# Antibody replacements against a glyoxalase-family protein

The target is a glyoxalase/fosfomycin resistance/dioxygenase domain-containing protein from Pseudomonadota.

Target sequence: MQVQPYLFFGGRCDEALKFYGNALGARVNFLVRYRDAPPNPERPTPPEMADKVMHANFQIGDSLLMCSDGDCASGRQQAHDGYSLSLAPKTVEDGKRMFDALLADGGAVTMPFEKTFWALGFGMLRDKFGVHWMINVEDPDMKK

Starting antibody Fv, numbered sequentially along each chain: VH: EVTLKESGPALVKPTQTLTLTCTFSGFSPSDRNLNVGWIRQPPGKALEWLANIYYTGHKKYNPSLKNRLTISKDTSKNQVVLTMTNMDPVDTATYYCARDYLASYPVWGQGTMVTVSS VL: DIQMTQSPSSLSASVGDRVTITCLASEDIELAVAWYQQKPGKAPKLLIYAADNLQSGVPSRFSGSGSGTDYTLTISSLQPEDFATYYCQQDSGSSITFGGGTKVEIK

Co-folded model of the target and the binder:
């Protein structure tokens, strides 16, 4: 049994998957759009949703994640408050690269990427989709 | 299980409007999400996508031909209709309709050759 | 608009050879790649969908691979009936684009 993140992008799922592909080396493993879903007469798919992502799986390193465009009909921006996704790259160089890449095109720093008493490099940010990230390059010599 | 057949004129004069009909049959209740595309192929040349219509009502067109193309569905007749305005001899091609599923075309019609000539 | 650059445009190979055809997309197409075989005078036939799924009734010597922008069709042991033109096709959500085709000639 595993716990896997499921991210809702409110119509921006394709943009997000391409962004994470460039920033983190994310790979799409499966994707289906509403145009291929069985019709549901009780909840008809609006024509403009045809090309939106109904479900996708993607991989970052060893981690499997899921996403979709979810409930675009609400018109609300997707909120990703109350949790963060933590990446543990092996080097400070990789950590800084990922941190900076996730900030691109409208991200905001929450905590600058710097050495701490527990990490060779640690930083926190909110990306352009509102997803919160931590980059944590662990210090193998730190005992707590 | 779904079969498709193209119909329309074999010869069209320059500037005229081409109307092609894709008639589908042999579908089952599980085929409720039938999506259809049109693709053409000039003699000896590559495949060129023209338009798709999805069961949701969404339509997509080749951007280079968008001003000349209209796709529509007549569910009462099991037909999808493509019109292409202002035909030119360079539009001479075999025209196919095909079922769209999972970003691919698993089922094709036999194609219909359309010649544009004075 | 997403361009699909298919290579090579033609090739000659012997029966039993391993044949590889590639398509390069101008942007990430999220596995939305299909591969088709077309014989003279016939409609295209779907071989592979979603980058690596073998269509029902297609011989197992055909396989697809790739991710992101780079995709490949492989014929593991070329047969005489594989003489045809092959096309890749993308549909990642905005428009649909075919590659230029690869004509496979059997020596």
């Amino acid at each position: 049994m595993q716990v896997q993140p499921y991210l809702f992008f409110g119509g921006r799922c394709d943009e997000a998957l391409k962004f994470y592909g460039n920033a983190l080396g994310a790979r799409v493993n499966f994707l289906v759009r509403y145009r291929d879903a069985p019709p549901n007469p009780e909840r008809p798919t609006p024509p403009e949703m045809a090309d939106k992502v109904m479900h996708a799986n993607f991989q970052i390193g060893d981690s499997l994640l899921m996403c979709s465009d979810g409930d675009c009909a609400s018109g609300r921006q997707q909120a990703h408050d109350g949790y963060s996704l933590s990446l543990a790259p092996k080097t400070v160089e990789d950590g800084k690269r990922m941190f900076d890449a996730l900030l691109a095109d409208g991200g905001a720093v929450t905590m600058p990427f710097e050495k701490t008493f527990w990490a060779l490099g640690f930083g926190m940010l909110r990306d352009k989709f509102g997803v919160h990230w931590m980059i944590n390059v662990e210090d193998p010599d730190m005992k707590k | 299980e779904v079969t498709l057949k193209e119909s329309g004129p074999a010869l069209v004069k320059p500037t005229q409007t081409l109307t092609l009909t894709c008639t589908f049959s042999g579908f089952s209740p599980s085929d409720r999400n039938l999506n259809v595309g049109w693709i053409r192929q000039p003699p000896g040349k590559a495949l060129e996508w023209l338009a798709n219509i999805y069961y949701t009502g969404h339509k997509k067109y080749n951007p280079s031909l968008k001003n000349r193309l209209t796709i529509s569905k007549d569910t009462s007749k099991n037909q999808v209709v493509l019109t292409m305005t202002n035909m030119d001899p360079v539009d001479t091609a075999t025209y196919y309709c095909a079922r769209d599923y999972l970003a691919s075309y698993p089922v094709w019609g036999q194609g219909t050759m359309v010649t544009v000539s004075s | 608009d997403i361009q699909m650059t298919q290579s090579p445009s033609s090739l000659s190979a012997s029966v039993g050879d391993r044949v590889t055809i590639t398509c390069l997309a101008s942007e990430d197409i999220e596995l939305a790649v299909a591969w088709y075989q077309q014989k003279p005078g016939k409609a295209p036939k779907l071989l592979i969908y979603a980058a690596d799924n073998l269509q029902s009734g297609v011989p197992s010597r055909f396989s697809g691979s790739g991710s992101g922008t780079d995709y490949t069709l492989t014929i593991s042991s070329l047969q005489p009936e594989d003489f045809a033109t092959y096309y890749c096709q993308q549909d990642s959500g905005s428009s649909i684009t075919f590659g230029g085709g690869t004509k496979v000639e059997i020596k």

All structures and binding outcomes described here were predicted by a model, and none was measured.

## 1. Light-chain Leu31Ile

With light-chain Leu31Ile, the design was predicted to bind far better than the start and became the incumbent. Leucine in this CDR-L1 position lay against Val28 and Asn29 on a target strand. Isoleucine kept those contacts and also reached Phe30, suggesting that its different branching fitted the strand more closely.

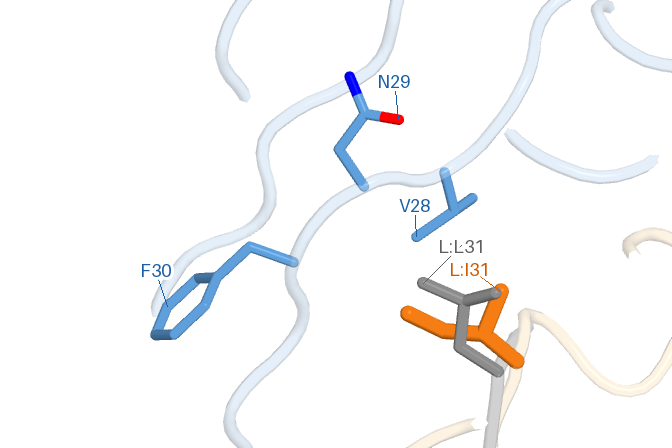
Light-chain Leu31Ile, with the old side chain gray, the new one orange, and target Val28, Asn29 and Phe30 blue. These views use one predicted model apiece and draw its polar contacts as dashes; the discussion ignores those that don't recur across predictions.

## 2. Heavy-chain His58Thr

Heavy-chain His58Thr ranked far worse than the incumbent. The CDR-H2 histidine had rested against target Ala50 and hydrogen-bonded to Asp51. The model could not place the threonine design reliably, so its contacts offered no explanation.

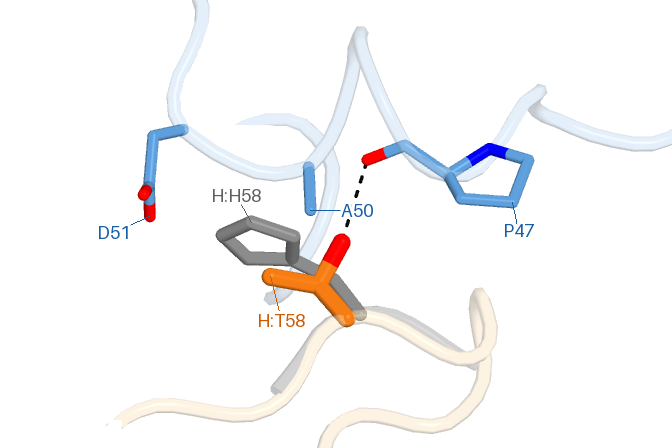
Heavy-chain His58Thr beside target Pro47, Ala50 and Asp51.

## 3. Light-chain Asp91Ala

Light-chain Asp91Ala was predicted to be severely damaging and was dropped. The CDR-L3 aspartate had formed a salt bridge with target Arg35. No dependable binding arrangement emerged with alanine, plausibly because a methyl group cannot balance the arginine's charge.

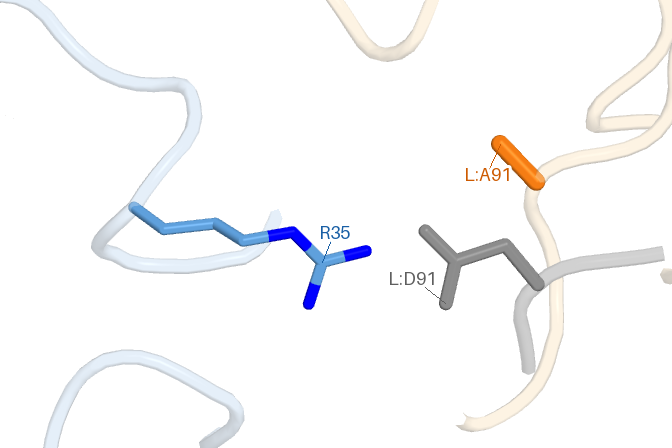
Light-chain Asp91Ala with target Arg35.

## 4. Light-chain Ser92Glu

Predicted binding was essentially unchanged by light-chain Ser92Glu, and the incumbent stayed. The backbone hydrogen bond from this CDR-L3 position to target Arg33 survived. Glutamate added a salt bridge with target Lys18 but also approached the negatively charged Asp14, so attraction and repulsion may have cancelled.

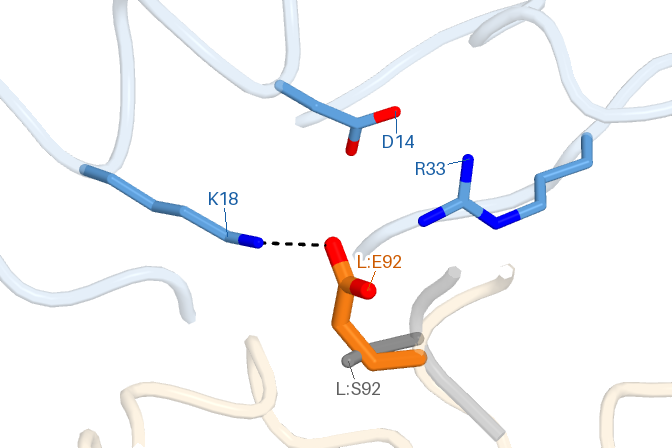
Light-chain Ser92Glu near target Asp14, Lys18 and Arg33.

## 5. Heavy-chain Thr56Asp

Heavy-chain Thr56Asp made the design much less likely to bind, by the model, and was not kept. The CDR-H2 threonine had leaned on target Thr45, whereas the aspartate design could not be positioned with confidence. A carboxylate is costly to strip of water and may have been ill suited to this largely uncharged patch.

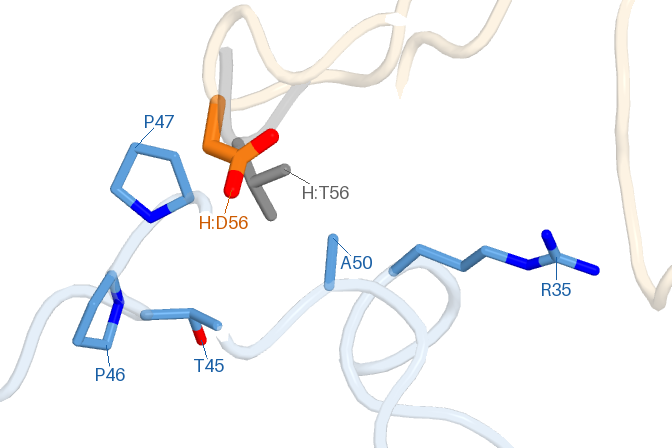
Heavy-chain Thr56Asp, laid onto the earlier design's pose, with target Arg35, Thr45, Pro46, Pro47 and Ala50.

## 6. Light-chain Glu30Leu

Light-chain Glu30Leu improved predicted binding and was carried forward. The CDR-L1 glutamate had touched target Asp14, Lys18, Val28 and Leu31 and formed a salt bridge with Arg33, but its charge sat close to that of Asp14. Leucine settled against target Asp14, Leu17, Lys18 and Leu31, while heavy-chain His58 gained contact with target Pro47. Relief of repulsion and nonpolar contact with the helix apparently outweighed the lost salt bridge.

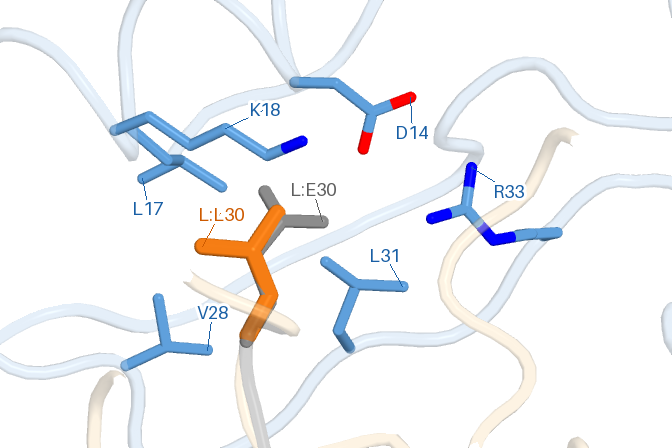
Light-chain Glu30Leu among target Asp14, Leu17, Lys18, Val28, Leu31 and Arg33.

## 7. Light-chain Ile31Phe

The light-chain Ile31Phe design was predicted to bind worse, so isoleucine remained. Phenylalanine still met target Val28 and Asn29 but lost Phe30, although light-chain Ser67 gained contact with target Arg27. As with leucine, missing target Phe30 went with a lower rank, suggesting that shape mattered more than hydrophobic bulk.

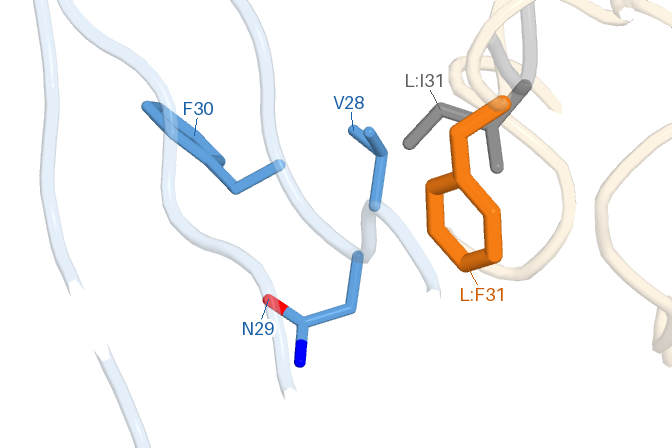
Light-chain Ile31Phe alongside target Val28, Asn29 and Phe30.

## 8. Light-chain Ser92Phe

Light-chain Ser92Phe ranked about level with the incumbent and was not adopted. Serine only grazed target Arg33 in the incumbent's structure, whereas phenylalanine lay against Asp14 and Lys18. Heavy-chain Leu102 also met target Val32, and the backbone of light-chain Asp28 hydrogen-bonded to target Lys18. Why these extra contacts brought no predicted benefit was unclear.

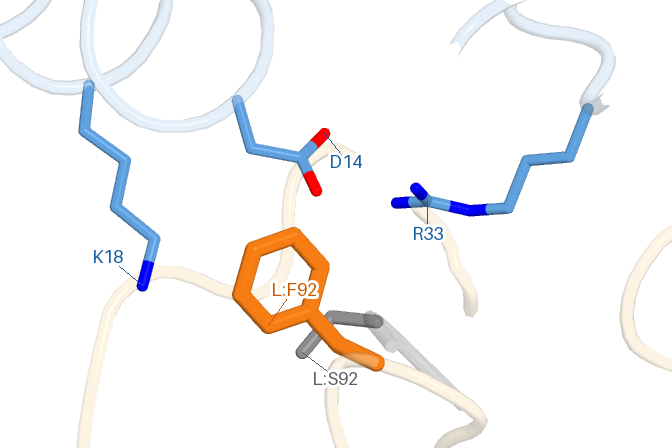
Light-chain Ser92Phe with target Asp14, Lys18 and Arg33.

## 9. Heavy-chain Tyr101Gly

Heavy-chain Tyr101Gly was predicted to be tolerated, ranking about the same, and the incumbent stood. The CDR-H3 tyrosine had rested on target Asp36, which glycine scarcely reached. Since a whole aromatic ring could go with little effect, that contact probably contributed little.

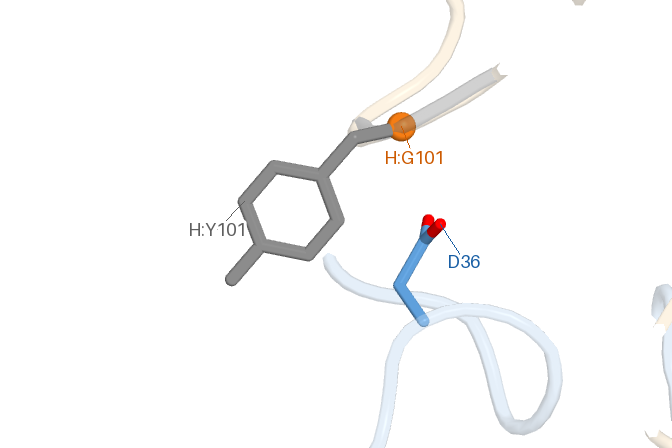
Heavy-chain Tyr101Gly next to target Asp36.

## 10. Heavy-chain His58Thr/Asp100Ser

Heavy-chain His58Thr/Asp100Ser was predicted to be advantageous and gave the new incumbent. Histidine had touched target Pro47 and Ala50 and hydrogen-bonded to Asp51; threonine kept the Ala50 contact and bonded to the Pro47 backbone instead. In CDR-H3, serine only brushed target Asp36, removing a negative charge from beside it, and heavy-chain Asn35 gained a hydrogen bond to that aspartate.

Reduced repulsion may have helped, but Asp100Ser was never tested alone, and His58Thr alone had ranked far worse in an earlier background. The credit therefore belonged to the pair.

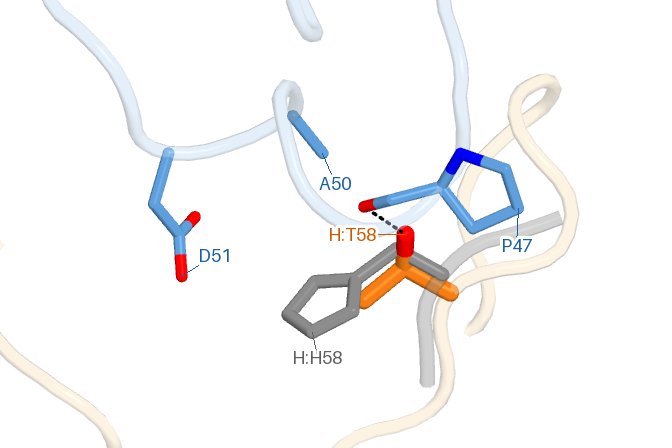
Heavy-chain His58Thr with target Pro47, Ala50 and Asp51.

## 11. Heavy-chain Asn35Tyr

Predicted binding was reduced by heavy-chain Asn35Tyr, which was set aside. The CDR-H1 asparagine had hydrogen-bonded to target Asp36 and the backbone of target Arg35. Tyrosine made no consistent contact with the target, and the backbone bond from light-chain Ser92 to target Arg33 disappeared. The large ring probably could not reproduce the small amide's bonding geometry.

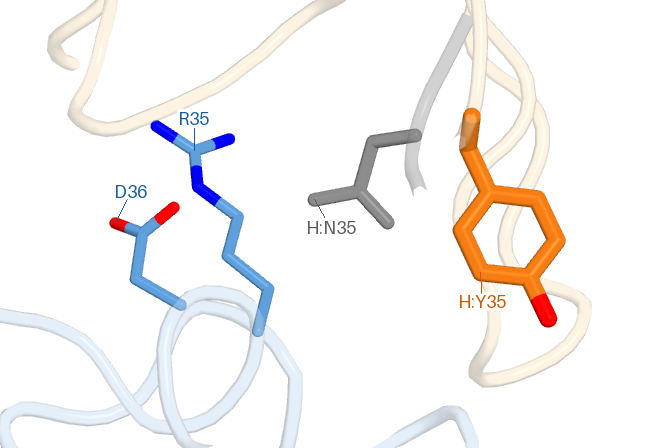
Heavy-chain Asn35Tyr near target Arg35 and Asp36.

## 12. Heavy-chain Asn35Ser/light-chain Asp91Ala

The design carrying heavy-chain Asn35Ser/light-chain Asp91Ala ranked far worse, and neither replacement was kept. Serine lost the asparagine's hydrogen bonds and only skimmed target Arg35. Alanine retained a backbone bond to that arginine but lost the salt bridge.

Contacts shifted elsewhere too, with gains in CDR-H3 and CDR-L3 and losses in CDR-H1 and CDR-H2. The result agreed with design 3 in suggesting that target Arg35 needed an acidic partner, although the serine's share could not be separated.

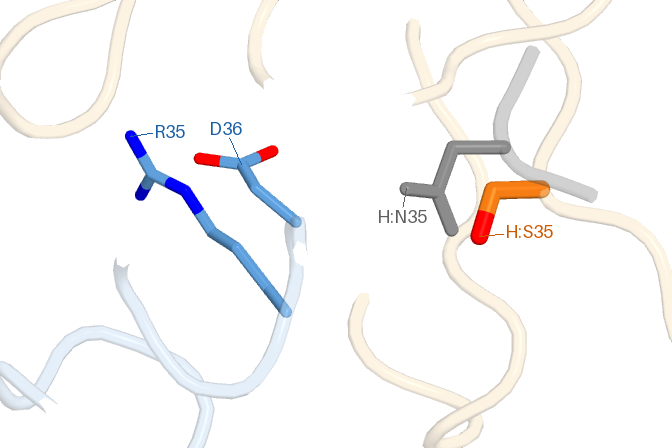
Heavy-chain Asn35Ser beside target Arg35 and Asp36.

## 13. Heavy-chain Thr58Val

With heavy-chain Thr58Val, the antibody was predicted to bind worse, so threonine stayed. Valine lay against target Pro47 and Ala50 but lost the hydrogen bond to the Pro47 backbone. Light-chain Ser92 also lost its backbone bond to target Arg33. Valine resembles threonine with a methyl in place of the hydroxyl, so the comparison pointed to that hydroxyl as useful.

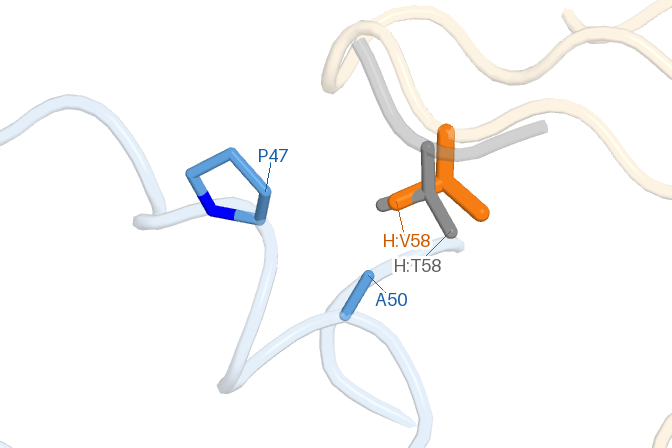
Heavy-chain Thr58Val with target Pro47 and Ala50.

## 14. Heavy-chain Tyr55Pro/light-chain Leu30Arg

Heavy-chain Tyr55Pro/light-chain Leu30Arg greatly reduced predicted binding and was discarded. The CDR-H2 tyrosine had hydrogen-bonded to the backbone of target Tyr34 and Ala37 while lying against Arg35 and Pro39. The leucine had covered target Asp14, Leu17, Lys18 and Leu31.

The model found no trustworthy arrangement for this design. Proline lacks tyrosine's reach and hydroxyl, and arginine would bring positive charge near target Lys18 and Arg33, so either or both could have been responsible.

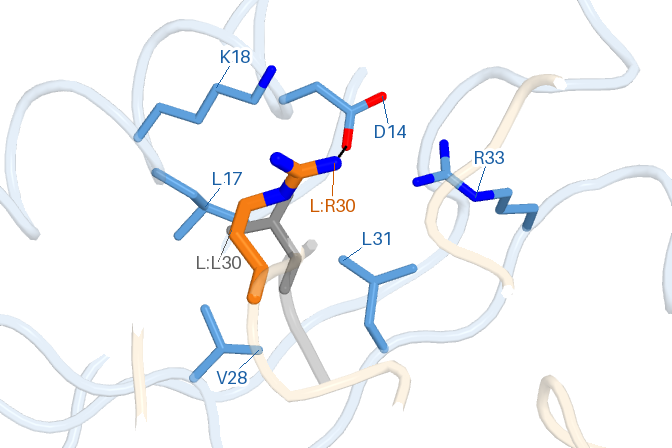
Light-chain Leu30Arg among target Asp14, Leu17, Lys18, Val28, Leu31 and Arg33.

## 15. Heavy-chain Thr56Asn/light-chain Ser92Phe

Heavy-chain Thr56Asn/light-chain Ser92Phe ranked worse, leaving the incumbent in place. Threonine had fitted against target Thr45 and Ala50, whereas asparagine made only glancing contact there, and heavy-chain Thr58 lost its bond to target Pro47. Phenylalanine exchanged the backbone bond to target Arg33 for contact with Asp14 and Lys18. Its earlier neutrality made Thr56Asn the likelier cause, though the background had since changed.

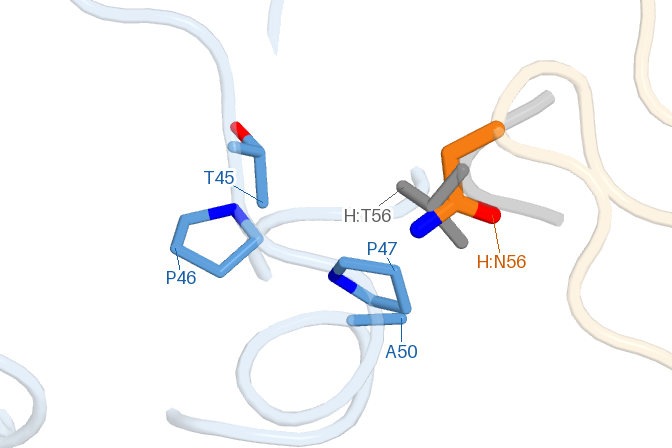
Heavy-chain Thr56Asn alongside target Thr45, Pro46, Pro47 and Ala50.

## 16. Heavy-chain Asn33Gly/Thr56Asn

The heavy-chain Asn33Gly/Thr56Asn design was less likely to bind, by the model, and was not retained. In CDR-H1, glycine gave up most of the contact with target Pro39. Asn56 traded threonine's snug fit for a hydrogen bond to the target Thr45 backbone, but heavy-chain Tyr55 and Thr58 lost their bonds to target Tyr34 and Pro47, respectively. The new bond may have come at its neighbours' expense, although neither replacement was tested alone.

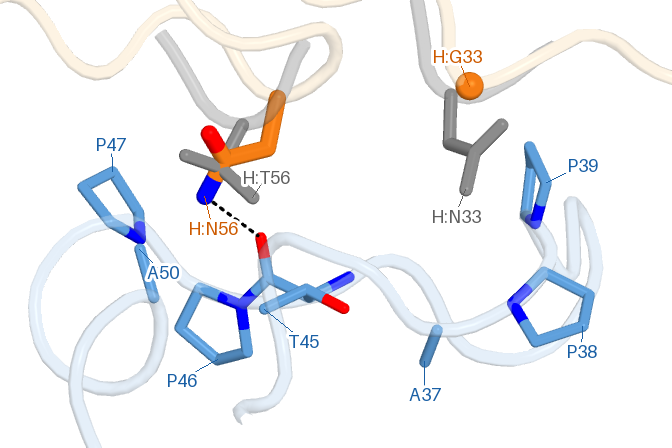
Heavy-chain Asn33Gly/Thr56Asn with target Ala37 to Pro39, Thr45 to Pro47, and Ala50.

## 17. Heavy-chain Thr56Asp/Thr58Val

Heavy-chain Thr56Asp/Thr58Val was predicted to be highly damaging, and the incumbent held. The threonines' contacts with target Thr45, Pro47 and Ala50 became marginal, and the bond to the Pro47 backbone vanished. Heavy-chain Asn35 and Tyr55 also lost their bonds to target Asp36 and Ala37, respectively. Each replacement had already ranked worse alone, and together they appeared to loosen the heavy chain's hold.

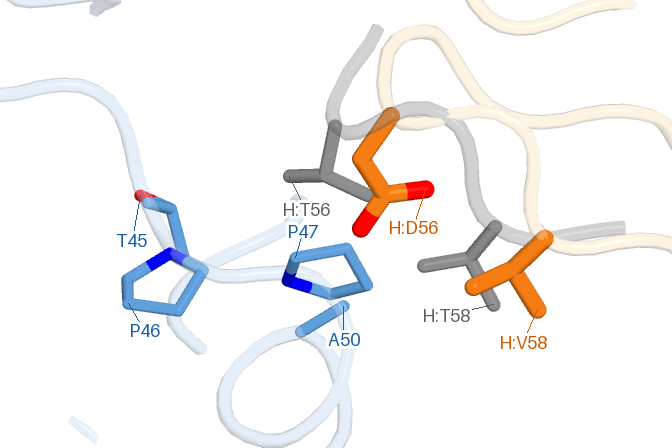
Heavy-chain Thr56Asp/Thr58Val near target Thr45, Pro46, Pro47 and Ala50.

## The final design and what the predictions favored

Design 10 was the best overall, combining light-chain Glu30Leu/Leu31Ile with heavy-chain His58Thr/Asp100Ser. It ranked far better than the start, and its interface was predicted with confidence.

Final sequence: VH: EVTLKESGPALVKPTQTLTLTCTFSGFSPSDRNLNVGWIRQPPGKALEWLANIYYTGTKKYNPSLKNRLTISKDTSKNQVVLTMTNMDPVDTATYYCARSYLASYPVWGQGTMVTVSS VL: DIQMTQSPSSLSASVGDRVTITCLASEDILIAVAWYQQKPGKAPKLLIYAADNLQSGVPSRFSGSGSGTDYTLTISSLQPEDFATYYCQQDSGSSITFGGGTKVEIK

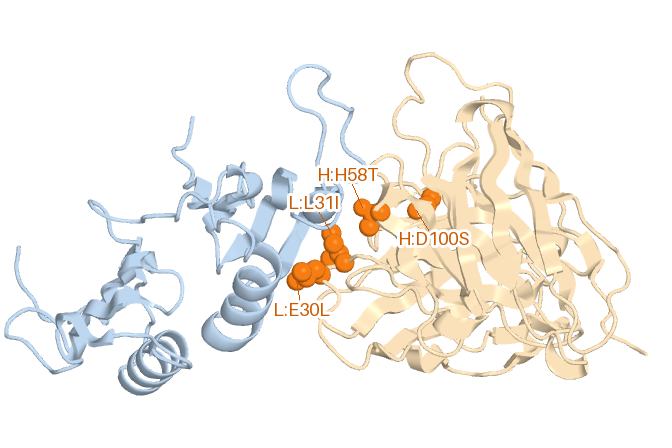
The whole final complex, with the target pale blue, the antibody pale orange, and side chains that differ from the start as orange spheres.

Around the target loop from Tyr34 to Pro39, the predictions favored well-placed polar groups: an acid at light-chain 91 for target Arg35, a small amide at heavy-chain 35, and tyrosines at heavy-chain 54 and 55, though neither tyrosine was probed alone. Near target Thr45 to Ala50, they favored compact, hydroxyl-bearing threonines at heavy-chain 56 and 58, the latter in company with a neutral serine at heavy-chain 100 beside target Asp36.

Against the target's helix and strand, the model preferred aliphatic side chains, with leucine at light-chain 30 and isoleucine at 31. Light-chain 92 and heavy-chain 101 accepted single replacements without predicted gain.

The predictions argued against acids close to target Asp14 or, less certainly, Asp36, and against leaving target Arg35 without its salt bridge. They also disfavored aromatic bulk at light-chain 31 or heavy-chain 35, aspartate and probably asparagine at heavy-chain 56, and removal of the threonine hydroxyl at heavy-chain 58.